Q: A phenylalanine is the lone aromatic residue in a mostly helical site on CsoR, the copper-sensing transcriptional repressor from Bacillota.

The target is: MDFDDKQTQTCSVCGGDSQGQGERRSHHDDKTIKELVTRMNRIEGQIRGIKGMIERHVYCDDILNQISSAQSALDGASRLLLEKHMKSCVKERLQGNDDQVVDEVLKTIFRMMR

The starting nanobody is: QWQLVESGGGLVQAGGSLRLSCTASGFPYYPLYLAWYRQTAGNEREWVAFIVGDSATYYAKSVKGRFTISRDNAKNTVYLQMNSLKPEDTAVYYCATVRKTPYSTEPSLYWGQGTPVTVSS

The predicted pose of the binder on its target:
């Protein structure tokens, strides 16, 4: 039995439970993971650039504009991850109780809102 | 201040189509969850369809294949295209989003006023 090669886990949106207790895992294809990692690499570079601007005493307005840009990039990545996660989880649960699926989605959305 | 305003309801013959609209305004955050619910007389509101983000859409079994939810972020509007309408679709249709205030500890829905739809046989 080859559980390490197959990441078959329930997700928190779909009512995930004890499988993989240390770290829960989701079902995403390699293309989705690559796209998300690429976006995160870009954001990492943006953060490094902002750090450098601070160290060089760049005007605050310019720093704040770059911070806003990084926040927007993070928001975009979060939306993409949520959309892919939902499509994966809801597809597995489409034959279940619709009210339960909706309730799980609401909890996840509420958690992502600040 | 926060508003969800539904429109597009009315009377239609069975087999016909209607397009509902819901315009959101005054929210301090991007409404990540937008949904349509409906309520028949004497019953609780039931979920019809929702959209998460820009394109993740889901439908109740009773409307899947006949109804389509979509959103236009430039207009802050969510739509419900209802095709092949049946008398059973007669209800007041409500737009909803997740409500979060500084005092919120659990998810709850913020509701519009509703738009009535009557499907005649």
């Amino acid at each position: 039995m080859d559980f390490d090669d197959k990441q078959t886990q329930t997700c928190s949106v779909c009512g995930g439970d004890s499988q993989g207790q240390g770290e829960r895992r989701s079902h995403h294809d390699d293309k989705t993971i690559k796209e998300l990692v690429t976006r995160m690499n870009r954001i990492e570079g943006q953060i490094r650039g902002i750090k450098g601007m601070i160290e060089r005493h760049v005007y605050c307005d310019d720093i704040l504009n770059q911070i806003s840009s990084a926040q927007s990039a993070l928001d975009g990545a979060s939306r993409l991850l949520l959309e892919k996660h939902m499509k994966s989880c809801v597809k597995e649960r489409l034959q279940g109780n619709d009210d339960q699926v909706v309730d799980e989605v609401l909890k996840t959305i509420f958690r992502m809102m600040r | 201040q926060w508003q969800l305003v539904e429109s597009g309801g009315g009377l239609v013959q069975a087999g016909g189509s209607l397009r509902l609209s819901c315009t959101a305004s005054g929210f301090p955050y991007y409404p990540l969850y937008l949904a349509w619910y409906r309520q028949t007389a004497g019953n609780e509101r039931e979920w019809v369809a929702f959209i998460v983000g820009d394109s993740a859409t889901y439908y109740a079994k009773s409307v899947k294949g006949r109804f389509t939810i979509s959103r236009d972020n430039a207009k802050n509007t969510v739509y419900l295209q209802m095709n092949s309408l049946k008398p059973e679709d007669t209800a007041v249709y409500y737009c909803a989003t997740v409500r979060k205030t500084p005092y919120s500890t659990e998810p709850s829905l913020y509701w519009g006023q509703g738009t009535p739809v009557t499907v005649s046989s």

How do they meet?

A: With each chain numbered sequentially, not by an antibody scheme, that residue is the target's Phe110, and the nanobody's CDR3 loop gathers around it. CDR1 lies over the target's Arg79 and Ile109, and CDR2 over its Glu83, Met86 and Val90. All structures and outcomes here are computed predictions, plausible but untested by experiment.

Q: Taking this nanobody as the template, what comes of valine in place of Ala56, proline in place of Val98 and threonine in place of Glu106?

A: Ala56 in CDR2 touches the target's Lys87. In CDR3, Val98 rests against the target's Ile109, Phe110 and Met113, while Glu106 grazes Phe110. Predicted binding is essentially unchanged, so the template stays. Val56 adds the target's Glu83 and Met86, but Pro98 loses Phe110 and the binder's Tyr58 loses its hydrogen bonds, so gains and losses may cancel.

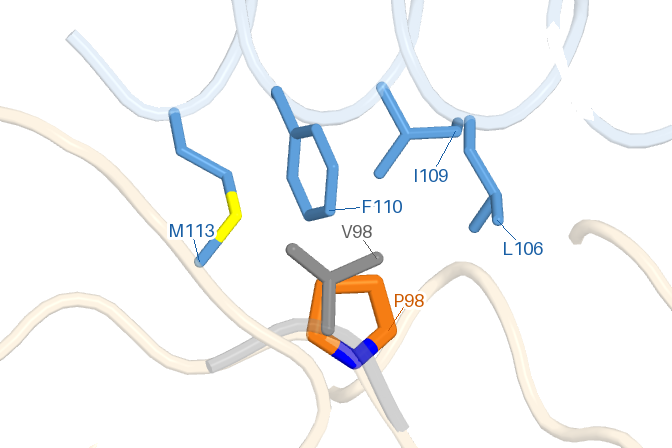
Proline (orange) in place of Val98 (gray), with the target's Ile109, Phe110 and Met113 in blue. Here and below, any dashes link polar atoms that lie close in one sampled model; the text follows the consensus of the predictions, so the two can differ.

Q: What about phenylalanine in place of Tyr33, glycine in place of Ser55 and phenylalanine in place of Val98?

A: Tyr33 in CDR1 lies on the target's Val105, Leu106 and Ile109, beside Val98's patch, and Ser55 in CDR2 hydrogen-bonds to the target's Glu83. Predicted affinity falls. The variant cannot be placed reliably, so no contacts show which change is responsible.

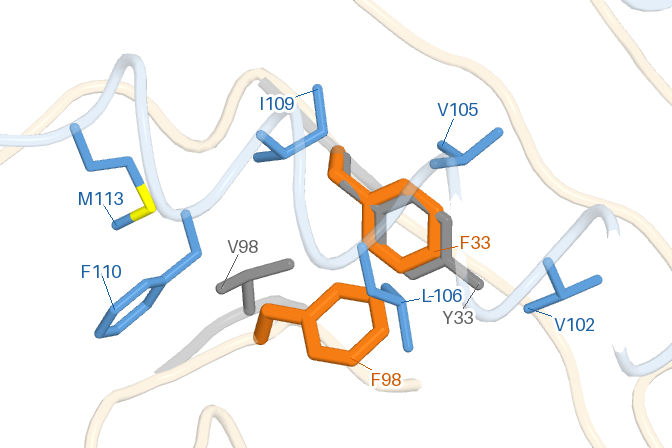
Phenylalanines in place of Val98 and Tyr33, overlaid on the template's pose near the target's Leu106, Ile109 and Phe110.

Q: And isoleucine in place of Tyr29, with aspartate in place of Lys100?

A: Tyr29 in CDR1 touches the target's Met113. Lys100 in CDR3 lies against the target's Phe110 and Met113 and hydrogen-bonds to their backbone. This is a far poorer predicted binder, with no dependable pose. Backbone carbonyls at a helix end suit a positive charge and might repel aspartate, though losing the tyrosine could also matter.

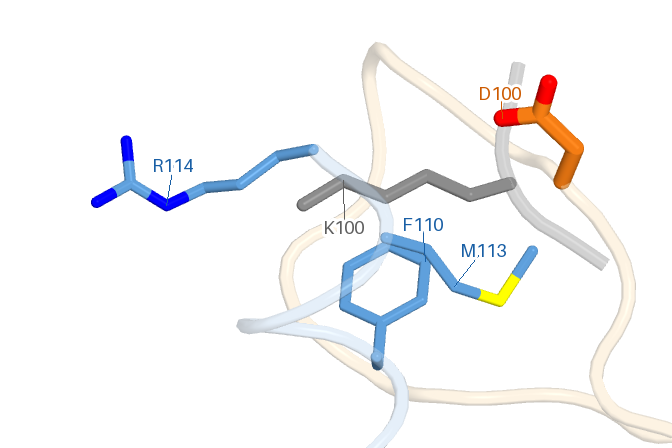
Aspartate in place of Lys100, near the target's Phe110, Met113 and Arg114.

Q: How about phenylalanine in place of Tyr33, lysine in place of Arg99 and threonine in place of Glu106?

A: Tyr33 covers the target's Val105, Leu106 and Ile109, whereas both CDR3 residues only brush its Phe110. The changes are predicted to be harmless, but are not kept. Contacts stay the same, suggesting that Tyr33's hydroxyl is dispensable.

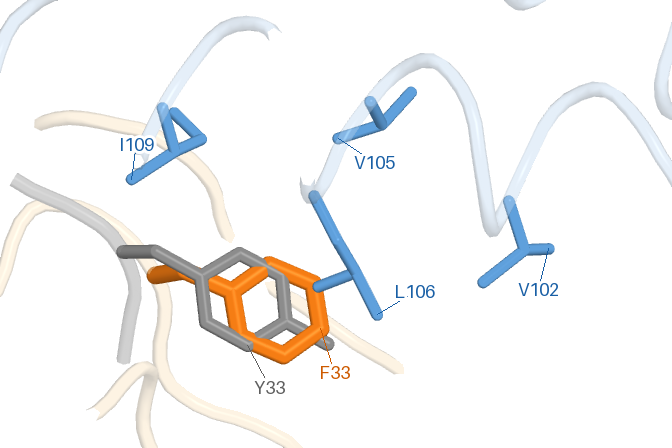
Phenylalanine in place of Tyr33, by the target's Val105, Leu106 and Ile109.

Q: What does phenylalanine in place of Tyr58 do?

A: This CDR2 tyrosine touches the target's Met86 and Val90 and hydrogen-bonds to the backbone of Met86 and Lys87. Predicted binding is improved, and the variant becomes the template. Phe58 gives up those bonds, keeps the packing and reaches the target's Leu94, as does the binder's framework Trp47. Without its hydroxyl, the ring probably settles better into this hydrophobic patch.

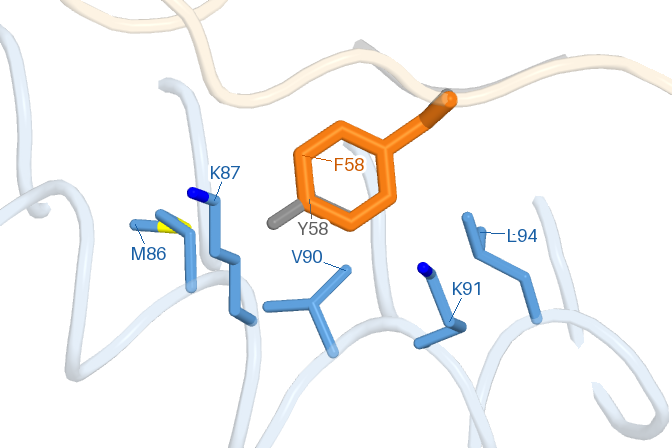
Phenylalanine in place of Tyr58, among the target's Met86, Val90 and Leu94.

Q: What follows from glutamine in place of Ser55 and tryptophan in place of Leu109?

A: Ser55 hydrogen-bonds to the target's Glu83, and Leu109 in CDR3 touches its Leu106. Predicted affinity falls sharply, and no trustworthy arrangement emerges. Both replacements are larger, so crowding is possible, but neither can be singled out.

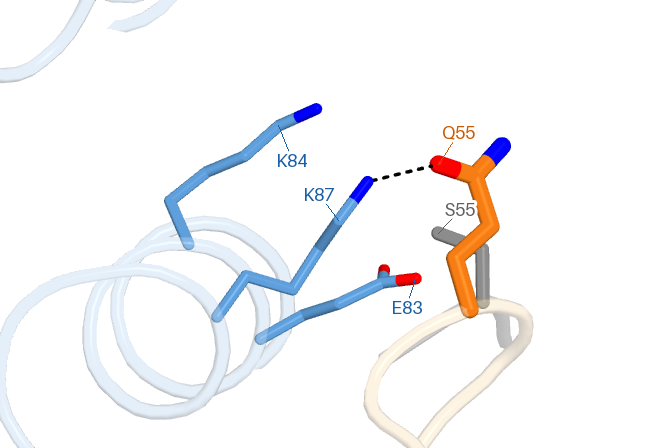
Glutamine in place of Ser55, near the target's Glu83, Lys84 and Lys87.

Q: And tryptophan in place of Pro107?

A: The proline, in CDR3, sits against the target's Leu106, Lys107 and Phe110. Predicted binding is about the same, so the template keeps proline. Tryptophan holds those contacts and extends to the target's Asp103, but the binder's Lys100 now lies near the target's Arg114, and their like charges may offset the gain.

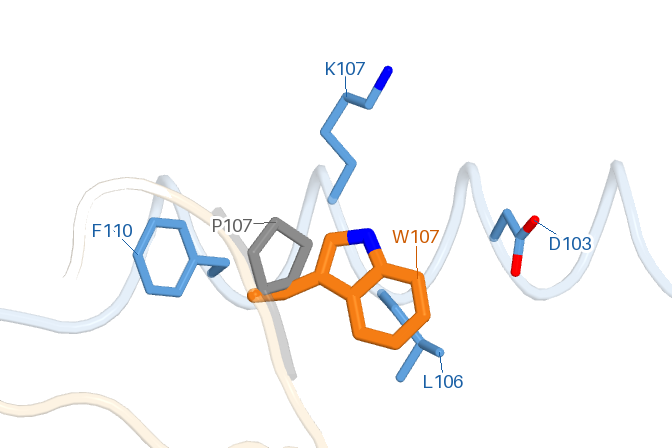
Tryptophan in place of Pro107, with the target's Asp103, Leu106, Lys107 and Phe110.

Q: What about threonine in place of Glu106 by itself?

A: The glutamate only skims the target's Phe110. Predicted affinity holds roughly level, and the template stands. Threonine is just as peripheral, which probably explains the indifference.

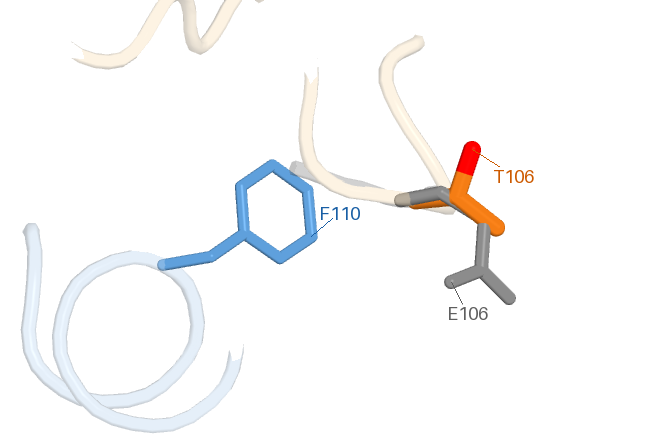
Threonine in place of Glu106, near the target's Phe110.

Q: How does isoleucine in place of Tyr33 fare?

A: The ring spans the target's Val105, Leu106 and Ile109. The change is predicted to be harmless, though it is not adopted. Isoleucine retains only Ile109, but among other shifts the binder's Phe50 picks up Leu106 and its Val52 picks up Ile109, perhaps compensating.

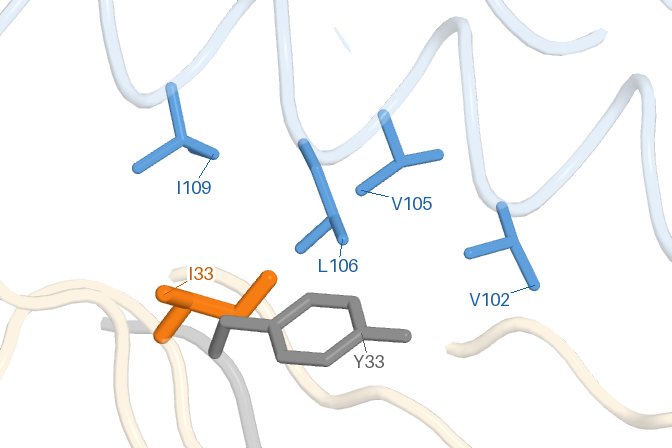
Isoleucine in place of Tyr33, by the target's Val105, Leu106 and Ile109.

Q: What happens with aspartate in place of Tyr30 and leucine in place of Gly53?

A: Tyr30 in CDR1 leans on the target's Arg79, and Gly53 in CDR2 scarcely reaches its Glu83. Predicted affinity rises, and both changes enter the template. Asp30 forms a salt bridge with Arg79, while Leu53 lies across the target's Arg79, Leu82 and Glu83, with the binder's Leu32 releasing Arg79 and Leu82. Charge pairing and filled space could each contribute.

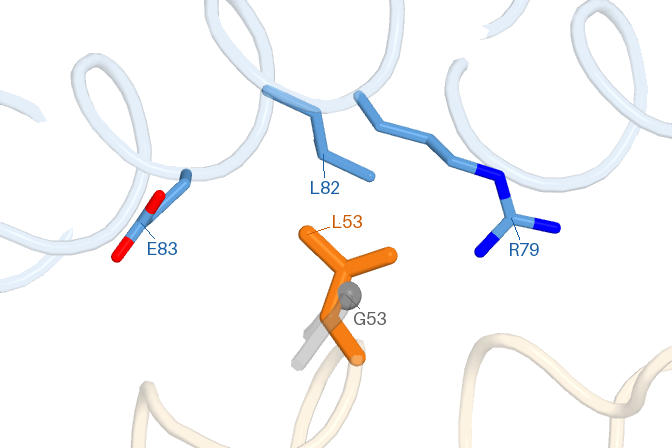
Leucine in place of Gly53, with the target's Arg79, Leu82 and Glu83.

Q: And leucine in place of Pro31, lysine in place of Arg99 and tryptophan in place of Pro107?

A: Pro31 in CDR1 has no lasting contact, Arg99 grazes the target's Phe110, and Pro107 meets its Leu106, Lys107 and Phe110. The combination is predicted to boost binding and becomes the template. Trp107 adds the target's Asp103, and the binder's Val52 gains the target's Ile109, while Leu31 and Lys99 add no contacts. Tryptophan alone is neutral on an earlier template, so the benefit may depend on its companions or the changed background.

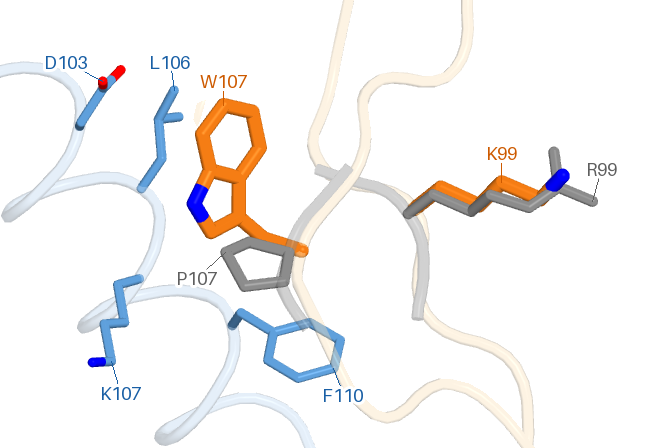
Tryptophan in place of Pro107 and lysine in place of Arg99, near the target's Asp103 and Phe110.

Q: What of glutamine in place of Asp30, lysine in place of Glu106 and alanine in place of Trp107?

A: Asp30 pairs with the target's Arg79, Glu106 brushes its Phe110, and Trp107 covers its Asp103, Leu106, Lys107 and Phe110. Predicted binding is reduced. Gln30 offers a hydrogen bond instead of the salt bridge, Ala107 loses the target's Asp103 and Leu106, and Lys106 stays marginal. Either loss might account for the drop.

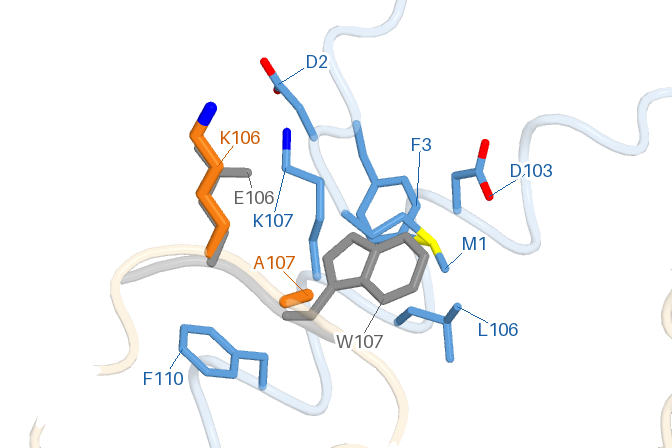
Alanine in place of Trp107 and lysine in place of Glu106, near the target's Asp103, Leu106 and Phe110.

Q: How about methionine in place of Lys100 and tyrosine in place of Trp107?

A: Lys100 bonds to the target's backbone at Phe110 and Met113, and Trp107 lies along its helix from Asp103 to Phe110. The pair is predicted to be harmful. Tyr107 preserves the packing and adds a hydrogen bond to Asp103, but Met100 touches only Met113, and the binder's Ser104 leaves Phe110. The missing backbone bonds are a plausible cause, though not an isolated one.

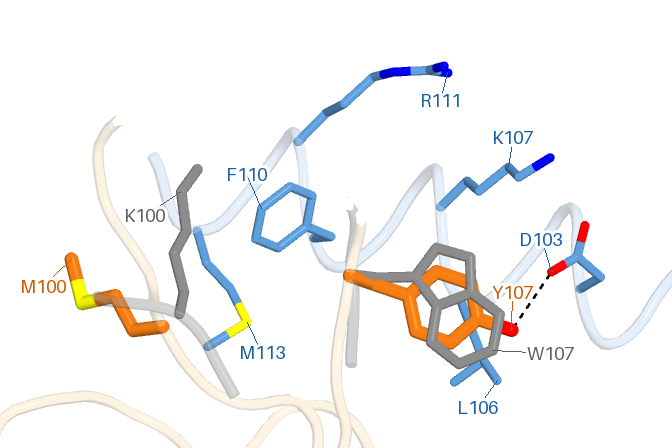
Tyrosine in place of Trp107 and methionine in place of Lys100, with the target's Asp103, Phe110 and Met113.

Q: What comes of leucine in place of Val52, tyrosine in place of Ala56 and leucine in place of Phe58?

A: These CDR2 residues all meet the target's Met86. Val52 also touches its Leu82 and Ile109, and Phe58 its Val90, Lys91 and Leu94. Predicted binding is greatly reduced. Leu52 trades Leu82 for the target's Val105, Tyr56 shifts to the target's Lys87 and Val90, and Leu58 keeps only Val90. The binder's Lys61 also loses its hydrogen bond to the target's Asn97. This patch seems to demand shape as well as hydrophobicity.

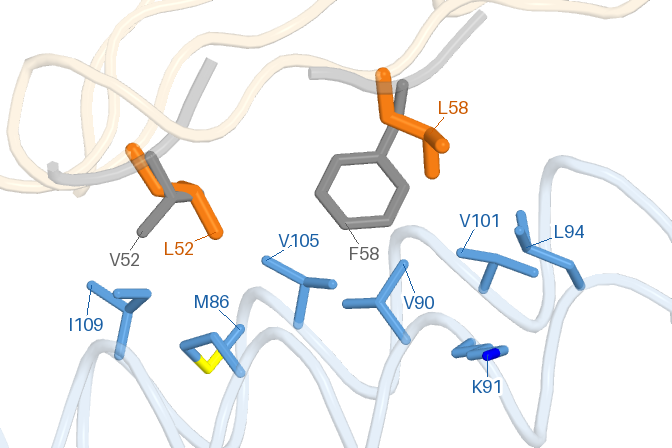
Leucines in place of Val52 and Phe58, near the target's Met86, Val90, Leu94 and Ile109.

Q: And arginine in place of Lys99, glycine in place of Lys100 and leucine in place of Trp107?

A: Lys99 skims the target's Phe110, Lys100 holds its Phe110 and Met113, and Trp107 stretches to its Asp103. The variant is a poorer predicted binder. Arg99 remains peripheral, Gly100 hardly reaches Met113, and Leu107 falls short of Asp103. Lost backbone bonds and reduced coverage are the likely costs.

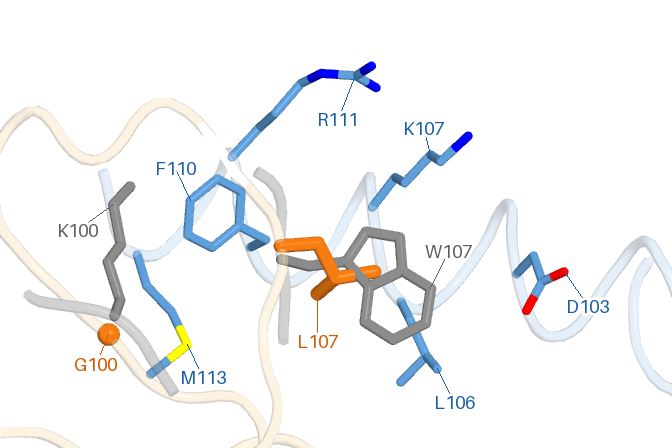
Leucine in place of Trp107 and glycine in place of Lys100, with the target's Asp103, Phe110 and Met113.

Q: What does serine in place of Thr105 do?

A: This CDR3 threonine makes only glancing contact with the target's Phe110. Predicted binding is practically unchanged, and threonine stays. Serine touches just as lightly, so the methyl group appears to contribute little.

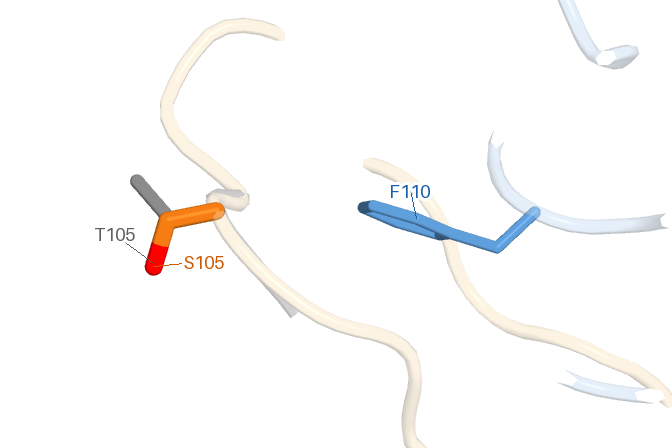
Serine in place of Thr105, near the target's Phe110.

Q: How does tyrosine in place of Ser55 fare?

A: In this template, the serine only brushes the target's Glu83 and Lys87. The change is predicted to diminish binding. Tyr55 rests against both and hydrogen-bonds to Glu83, so its own contacts do not explain the result. The binder's Ala56 loses the target's Met86, hinting that the bulky ring displaces the loop.

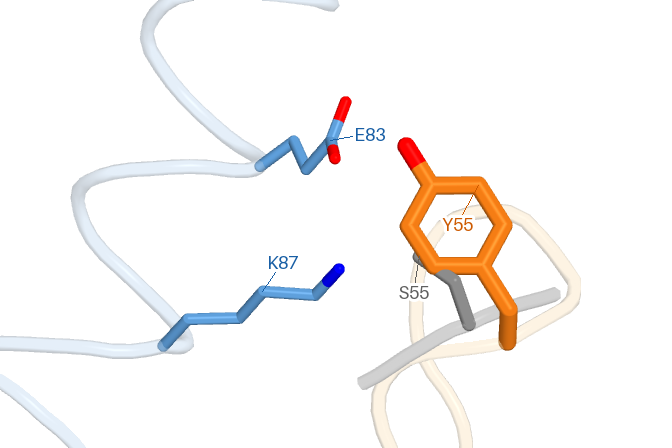
Tyrosine in place of Ser55, with the target's Glu83 and Lys87.

Q: What about tyrosine in place of Val52, phenylalanine in place of Lys99 and methionine in place of Trp107?

A: Val52 sits among the target's Leu82, Met86 and Ile109, Lys99 grazes its Phe110, and Trp107 spans its Asp103 to Phe110. Predicted affinity falls. Tyr52 adds the target's Glu83 and a hydrogen bond to its Arg79 backbone, but the binder's Leu53 and Ala56 lose Leu82 and Met86, respectively. Phe99 stays marginal, and Met107 misses Asp103. Crowding in CDR2 and thinner CDR3 packing may both count.

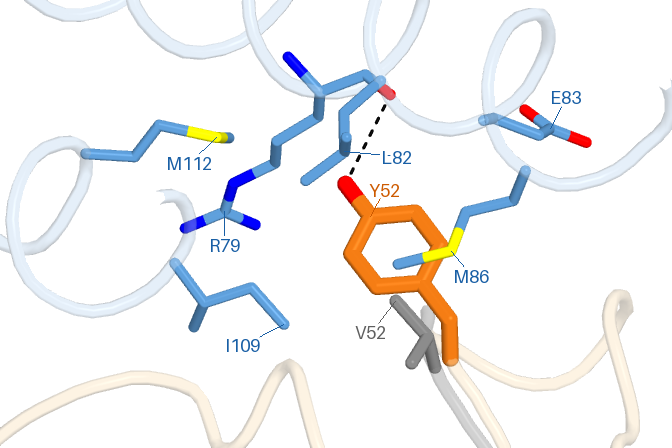
Tyrosine in place of Val52, among the target's Arg79, Leu82, Met86 and Ile109.

Q: Which design is best overall?

A: It is the template carrying Asp30, Leu31, Leu53, Phe58, Lys99 and Trp107, a far better predicted binder than the start, with moderate confidence in its modelled interface.

Its sequence is: QWQLVESGGGLVQAGGSLRLSCTASGFPYDLLYLAWYRQTAGNEREWVAFIVLDSATFYAKSVKGRFTISRDNAKNTVYLQMNSLKPEDTAVYYCATVKKTPYSTEWSLYWGQGTPVTVSS

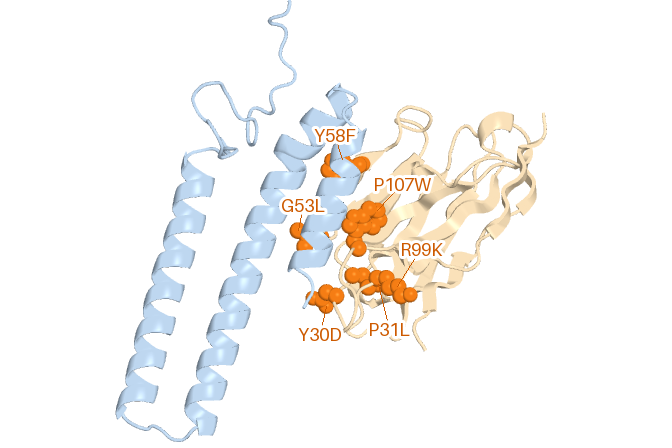
The final complex, with the target pale blue, the binder pale orange and side chains that differ from the start as orange spheres.

Q: What does this target want from a binder?

A: The predictions favor closely fitted hydrophobic side chains with polar anchors at the edges. The clearest case is phenylalanine at binder position 58, against the target's Met86, Val90 and Leu94. Other preferences rest on combined changes. Around the target's Arg79, Leu82 and Met86, they are an acidic Asp30, an aliphatic Leu53 and a compact Val52. Around its Phe110, they are a broad Trp107 along the helix and a Lys100 that can bond to the backbone.

Binder positions 33, 99, 105 and 106 tolerate some substitution. The predictions argue against bulk at 55 and, less directly, against enlarging Val52, shrinking Phe58 or Trp107, or removing Lys100. Extra contacts seem to offer little when they pull neighboring binder residues off the target's hydrophobic surface.